# Side-chain swaps in a nanobody against a bacterial SDR oxidoreductase

The target was a bacterial SDR family NAD(P)-dependent oxidoreductase.

Target sequence: MDLGLKNKIAVITGGSIGIGYAVAQAFAREGVHLALCARGEERVREVAQTISREYGVKAVGVRADVSKAEDINNFVKEIEKEFGEIDILVNNAGTGSAEKIGSLSNSVGEEKRKQI

Starting nanobody, numbered sequentially: QVQLVESGGGVVQAGGSLRLSCAASGSSFSIFSMAWYRQAPGNVRRLVAAINTNSGFTNYEDSVRGRFTISRDNAENTVSLQMNSLKPEDTAIYYCNVRHVDGGSLPDEDSWGQGTQVTVSS

The predicted pose of the binder on its target:
């Protein structure tokens, strides 16, 4: 089944465990590259490395508490550095971070990309 | 079950080249990534290179980047590793790995080849 996702870039908040991790795996099977954040730095980095290895995609993991604006700003900087623009945002951790992360879905002045 | 057959290992002088090949066969499976791992004596098995079968994206261990090239033939379910500029530290048993689902079911499964020896002499 071709979902048109190959080589797209997805960002997942809370992606090191639970539903966020399961979503990350499903995207990786389809050839989607990933940026994950979670509060546990070692776990999220290890999860990203494991996904990168096992699914043959680019995956990065960044420590962030999504309730803290400074952490989200740092995460956005890392995403921009590693990927540039993004295609998909999964706001699994659930709070007011989506607007800043979503700003990377356009280069400058373009429309945001849609989630799947 | 997926069956994996590796070939192409051997003994080569430093600076030389080898090409490893791995063919996947069996019934009722979908492969979404293929990889080569290696294990030197006394060490754990480590990733060398991986390729996603849907996107074609490739991922390499830093020490082999620019020297090794992973490629896949989707029609034959074959993955290859072209190894150039070989060094004594590349000496290891090389294992083919695929990740797959059988009949569309979860969870994902790993399958491994028997390993092929690569020996690089100085």
């Amino acid at each position: 089944m071709d979902l048109g996702l190959k080589n797209k870039i997805a960002v997942i908040t809370g992606g090191s465990i639970g539903i966020g991790y399961a979503v990350a795996q499903a995207f990786a099977r389809e050839g989607v590259h990933l940026a994950l954040c979670a509060r546990g730095e070692e776990r999220v980095r290890e999860v990203a490395q494991t996904i990168s290895r096992e699914y043959g995609v680019k995956a990065v993991g960044v420590r962030a508490d999504v309730s803290k604006a400074e952490d989200i700003n740092n995460f956005v900087k890392e995403i921009e550095k590693e990927f540039g623009e993004i295609d998909i945002l999964v706001n699994n951790a659930g709070t007011g971070s989506a607007e800043k992360i979503g700003s990377l879905s356009n280069s400058v002045g373009e429309e945001k990309r849609k989630q799947i | 079950q997926v069956q994996l057959v590796e070939s192409g290992g051997g003994v080569v002088q430093a600076g030389g080249s080898l090409r490893l090949s791995c063919a996947a066969s069996g019934s009722s499976f979908s492969i979404f990534s293929m990889a080569w791992y290696r294990q030197a004596p006394g060490n754990v098995r480590r990733l060398v290179a991986a390729i996603n079968t849907n996107s074609g994206f490739t991922n390499y261990e830093d020490s082999v980047r620019g020297r090794f090239t992973i490629s896949r033939d989707n029609a034959e379910n074959t993955v290859s590793l072209q190894m150039n500029s070989l060094k004594p530290e590349d000496t290891a048993i090389y294992y083919c790995n695929v990740r797959h689902v059988d009949g569309g079911s979860l969870p994902d499964e790993d399958s491994w080849g028997q390993g092929t020896q690569v020996t690089v002499s100085s």

All structures and binding effects were computed rather than measured.

## Aspartate 108 to glutamate

Swapping binder aspartate 108 to glutamate brought a large predicted loss of affinity. In the starting template, this CDR3 residue packed against target Arg29 and Tyr55, forming a salt bridge with the first and a hydrogen bond with the second. The variant could not be placed reliably. Since glutamate kept the charge, its extra methylene probably carried the carboxylate out of position.

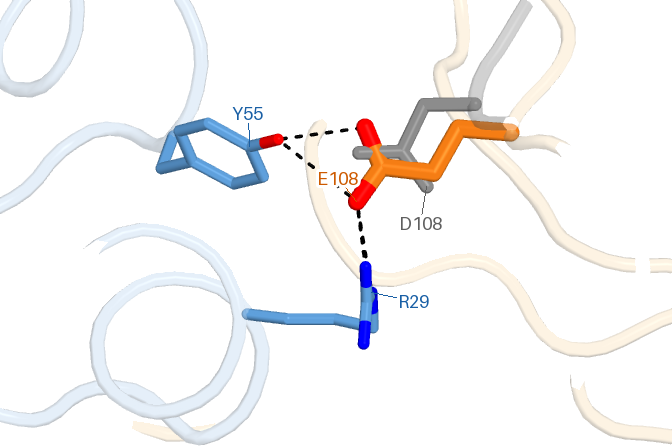
Aspartate 108 to glutamate beside target Arg29 and Tyr55, with the old side chain gray, the new one orange and target residues blue. The close-ups each come from a single predicted structure, whose polar contacts are dashed; the text goes by what most predictions agree on, which may be fewer bonds.

## Asparagine 52 to glutamate

Here changing asparagine 52 to glutamate sharply lowered modelled binding, leaving no dependable pose. Binder Asn52, in CDR2, had hydrogen-bonded to the backbone of target Ala28 and Tyr55 and rested against Gly56. A carboxylate cannot donate hydrogen bonds as an amide does, and may have been repelled by backbone carbonyls.

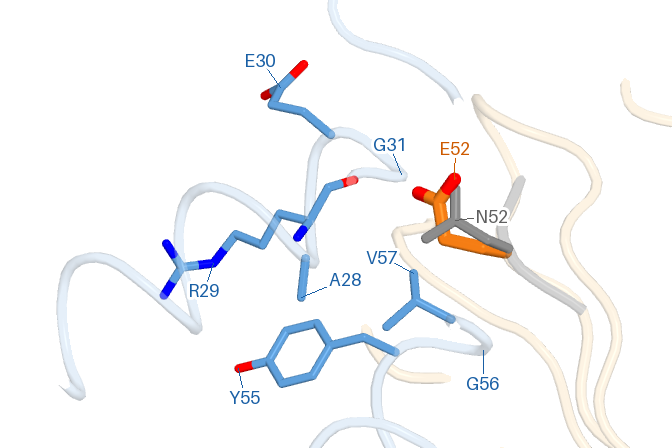
Asparagine 52 to glutamate, laid onto the template's pose, near target Ala28, Tyr55 and Gly56.

## Serine 55 to aspartate

Predicted affinity for the serine 55 to aspartate design stayed about the same. Binder Ser55, in CDR2, had lain against target Gly31. With aspartate, the nanobody adopted a different pose, in which the new residue formed a salt bridge with target Arg29 and a hydrogen bond with target Tyr55. The rearrangement offered no computed advantage, and the template was kept.

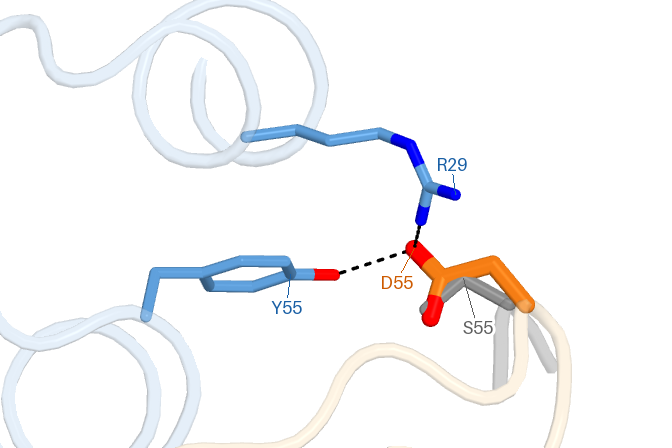
Serine 55 to aspartate near target Arg29 and Tyr55, with the old binder laid onto the new pose.

## Isoleucine 51 to leucine and asparagine 54 to arginine

Calculations for isoleucine 51 to leucine with asparagine 54 to arginine, both in CDR2, gave tighter binding. Binder Asn54 had hydrogen-bonded to the backbone of target Arg29 and packed against Glu30. Arginine kept that packing, added a salt bridge to Glu30 and bonded instead to the backbone of target Met1. Binder Arg99 also gained contact with target Tyr55, while position 51 only grazed target Gly56 before and after.

The new charge pair seemed the likeliest explanation, although neither swap was tested alone. This design became the template.

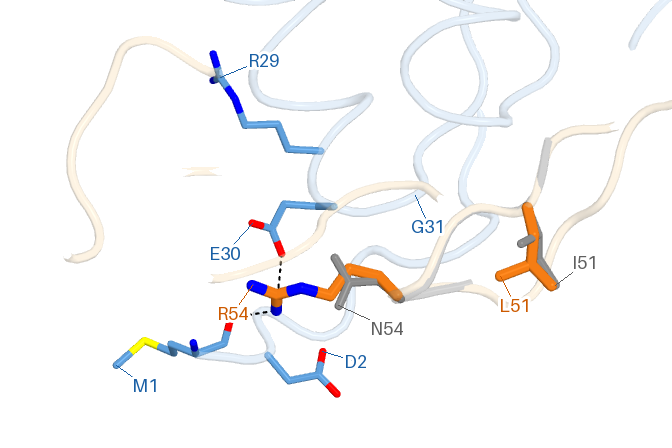
Asparagine 54 to arginine and isoleucine 51 to leucine, with target Met1, Arg29 and Glu30.

## Asparagine 52 to serine and serine 55 to glutamine

Swapping asparagine 52 to serine and serine 55 to glutamine made the nanobody bind far worse in the prediction, with no convincing placement. Serine may have been too short to reach the target backbone at Ala28 and Tyr55. Glutamine added bulk where binder Ser55 had only brushed target Lys6, Asn7 and Gly31. Either could have been responsible.

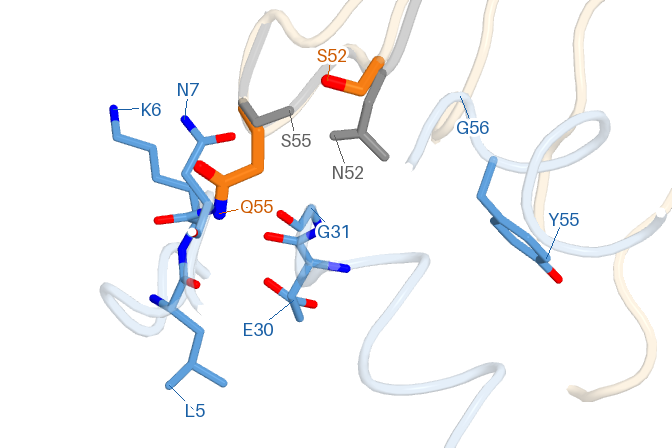
Asparagine 52 to serine and serine 55 to glutamine, laid onto the template's pose, near target Lys6, Asn7, Gly31 and Tyr55.

## Aspartate 108 to proline

For aspartate 108 to proline, the predicted outcome was a steep loss of affinity and an uncertain pose. Proline has no side-chain group to replace the salt bridge to target Arg29 or the hydrogen bond to Tyr55, and its ring may also have distorted CDR3.

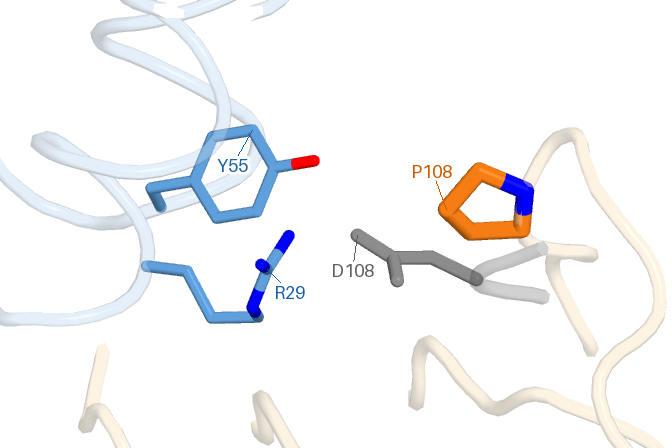
Aspartate 108 to proline beside target Arg29 and Tyr55.

## Aspartate 108 to threonine

Here changing aspartate 108 to threonine greatly lowered computed binding, and no reliable complex emerged. A hydroxyl might hydrogen-bond to target Tyr55 but cannot form a salt bridge with Arg29. Polarity alone apparently did not suffice.

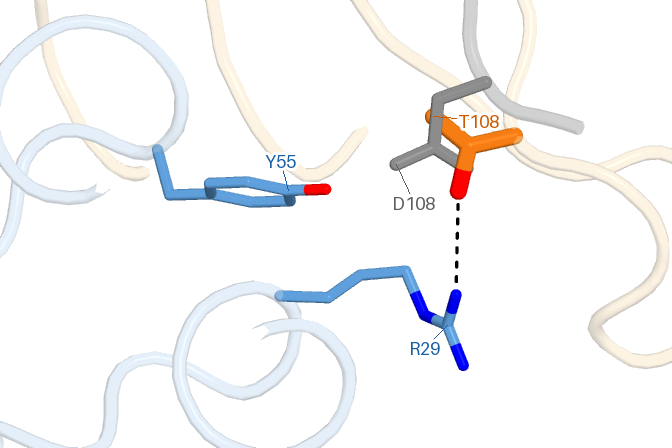
Aspartate 108 to threonine beside target Arg29 and Tyr55.

## Asparagine 52 to glutamine and leucine 106 to tyrosine

Predicted affinity fell steeply for asparagine 52 to glutamine with leucine 106 to tyrosine, and the pose was unresolved. Glutamine kept the amide but perhaps overshot the target backbone at Ala28 and Tyr55. Binder Leu106, in CDR3, had made only glancing contact with target Arg29, though a larger ring there could also have interfered.

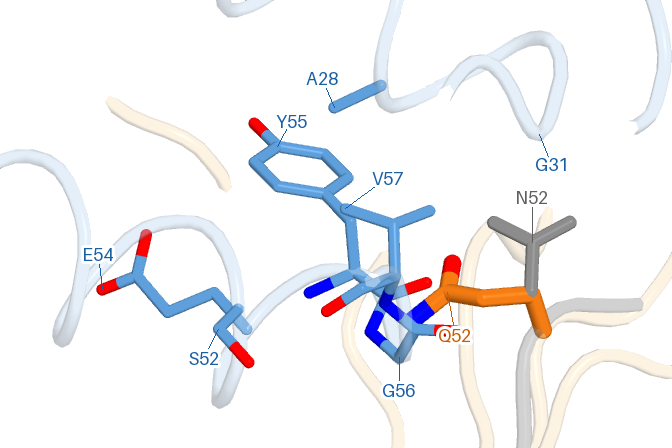
Asparagine 52 to glutamine, laid onto the template's pose, near target Ala28, Tyr55, Gly56 and Val57.

## Serine 33 to glycine

Calculations for serine 33 to glycine gave much weaker binding and no trustworthy pose. Binder Ser33, in CDR1, had packed against target Tyr55 and hydrogen-bonded to the backbone of target Glu54. Removing the side chain probably cost that packing and loosened the loop.

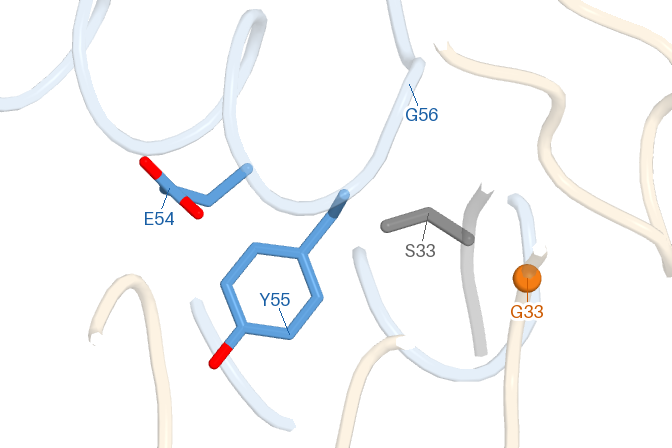
Serine 33 to glycine beside target Glu54, Tyr55 and Gly56.

## Phenylalanine 32 to isoleucine and asparagine 52 to leucine

Swapping phenylalanine 32 to isoleucine and asparagine 52 to leucine made predicted binding far worse and left the placement doubtful. CDR1 lost the ring that had lain against target Arg29, while leucine, though close to asparagine in size, offered no side-chain hydrogen bonds to the target backbone. The two effects could not be separated.

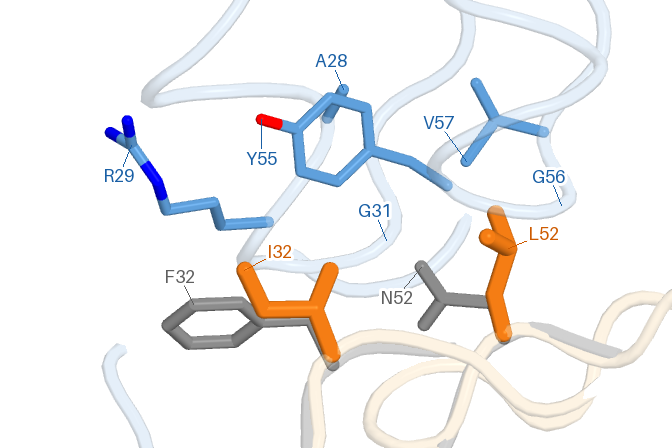
Asparagine 52 to leucine and phenylalanine 32 to isoleucine, laid onto the template's pose, near target Ala28, Arg29 and Tyr55.

## Arginine 54 to lysine

For arginine 54 to lysine, the predicted outcome was a gain of affinity. Lysine kept the packing and salt bridge with target Glu30. In this model it lacked the hydrogen bond to target Met1, and binder Asp108 no longer packed against target Arg29, so the contacts did not explain the gain. The design became the template.

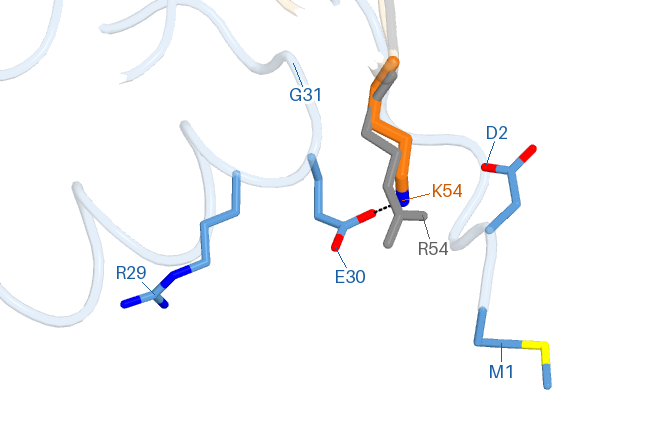
Arginine 54 to lysine near target Met1, Arg29 and Glu30.

## Serine 55 to tryptophan

Here changing serine 55 to tryptophan strongly lowered modelled binding, with no credible pose. Serine had only skimmed target Lys6, Asn7 and Gly31, but light contact need not mean spare room. The indole was probably too large to sit beside these loop residues.

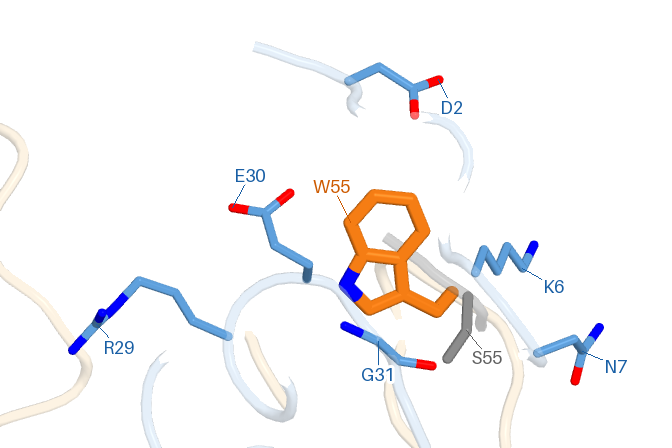
Serine 55 to tryptophan near target Lys6, Asn7 and Gly31.

## Serine 33 to alanine

Predicted affinity for the serine 33 to alanine design went up. Alanine gave up the hydrogen bond to the backbone of target Glu54 but still packed against target Tyr55. Set beside the glycine result, this suggested that the beta carbon mattered and the hydroxyl was dispensable, perhaps because its bond did not repay the cost of shedding water. The swap joined the template.

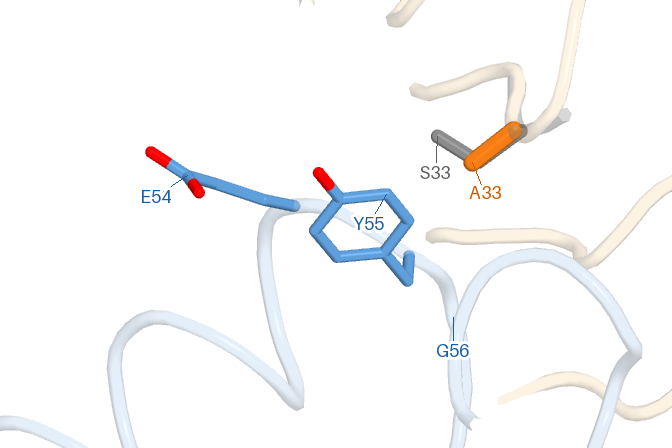
Serine 33 to alanine beside target Glu54, Tyr55 and Gly56.

## Asparagine 52 to alanine and aspartate 108 to tyrosine

Much weaker binding was computed for asparagine 52 to alanine with aspartate 108 to tyrosine. The design lacked both the amide that had bonded to the target backbone and the charge that had paired with target Arg29. It could not be positioned with confidence, and either loss might have been enough.

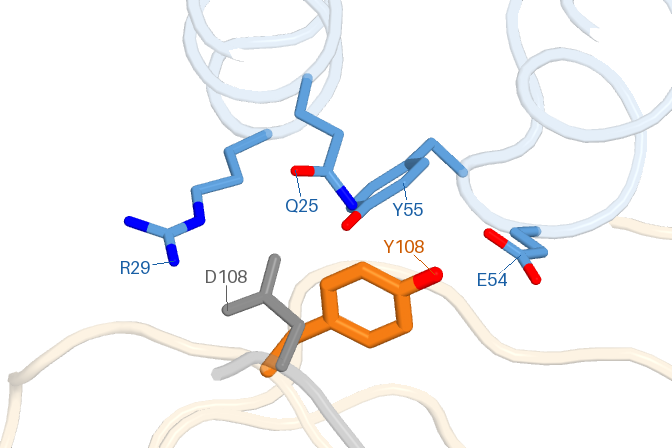
Aspartate 108 to tyrosine, laid onto the template's pose, near target Gln25, Arg29, Glu54 and Tyr55.

## Phenylalanine 32 to lysine and phenylalanine 57 to glutamate

With phenylalanine 32 to lysine and phenylalanine 57 to glutamate, the nanobody was expected to bind far worse, and its pose was unsettled. Binder Phe32 had covered target Arg29 and Tyr55, while binder Phe57, in CDR2, had rested on target His33, Val57 and Lys58. The charged replacements probably sacrificed this packing, and lysine may also have repelled Arg29, but neither swap was isolated.

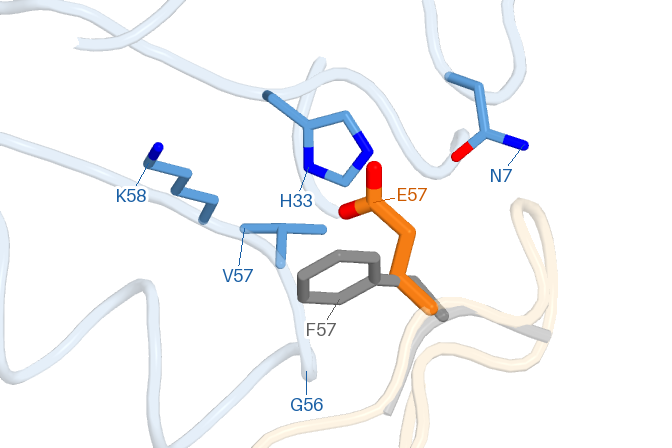
Phenylalanine 57 to glutamate, laid onto the template's pose, near target His33, Val57 and Lys58.

## Serine 55 to glutamine

On its own, serine 55 to glutamine brought a large predicted loss of affinity and no secure placement. As with tryptophan, crowding near target Lys6, Asn7 and Gly31 was a plausible cause. The earlier loss with this swap and asparagine 52 to serine therefore could not be pinned on position 52.

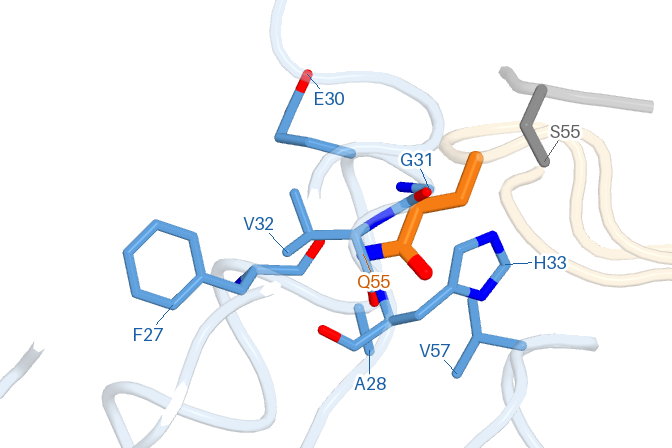
Serine 55 to glutamine, laid onto the template's pose, near target Glu30, Gly31 and His33.

## What this target wants from a binder

The best design carried isoleucine 51 to leucine, asparagine 54 to lysine and serine 33 to alanine. Its predicted binding was far better than that of the starting nanobody, although the interface was modelled with only moderate confidence.

Final sequence: QVQLVESGGGVVQAGGSLRLSCAASGSSFSIFAMAWYRQAPGNVRRLVAALNTKSGFTNYEDSVRGRFTISRDNAENTVSLQMNSLKPEDTAIYYCNVRHVDGGSLPDEDSWGQGTQVTVSS

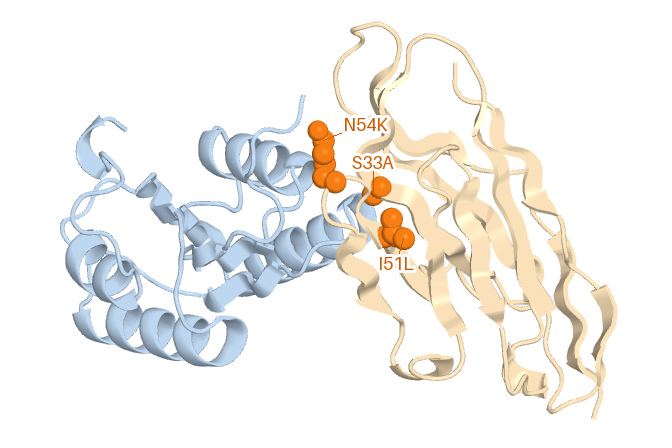
The final complex, with the target pale blue, the binder pale orange and side chains that differ from the start as orange spheres.

The predictions favored two short polar anchors on the binder: Asn52 against the target backbone at Ala28 and Tyr55, and Asp108 against target Arg29 and Tyr55. They also favored alanine at binder position 33, beside target Tyr55, and a positive charge at 54, facing target Glu30. Lysine did best there, and in the final model it also reached the backbone of target Met1.

Binder Phe32 and Phe57 supplied aromatic packing, though they were changed only in paired swaps. Binder Leu47, Asn59 and Arg99 contacted target Arg53, Ser52 and Glu54, respectively, but were never varied. Neither was binder Asp110, which lay near the like charge of target Glu54.

The predictions argued against replacing either anchor, even with a close chemical relative, against trading both aromatic rings for charges, and against glycine at binder position 33 or a long or bulky side chain at 55.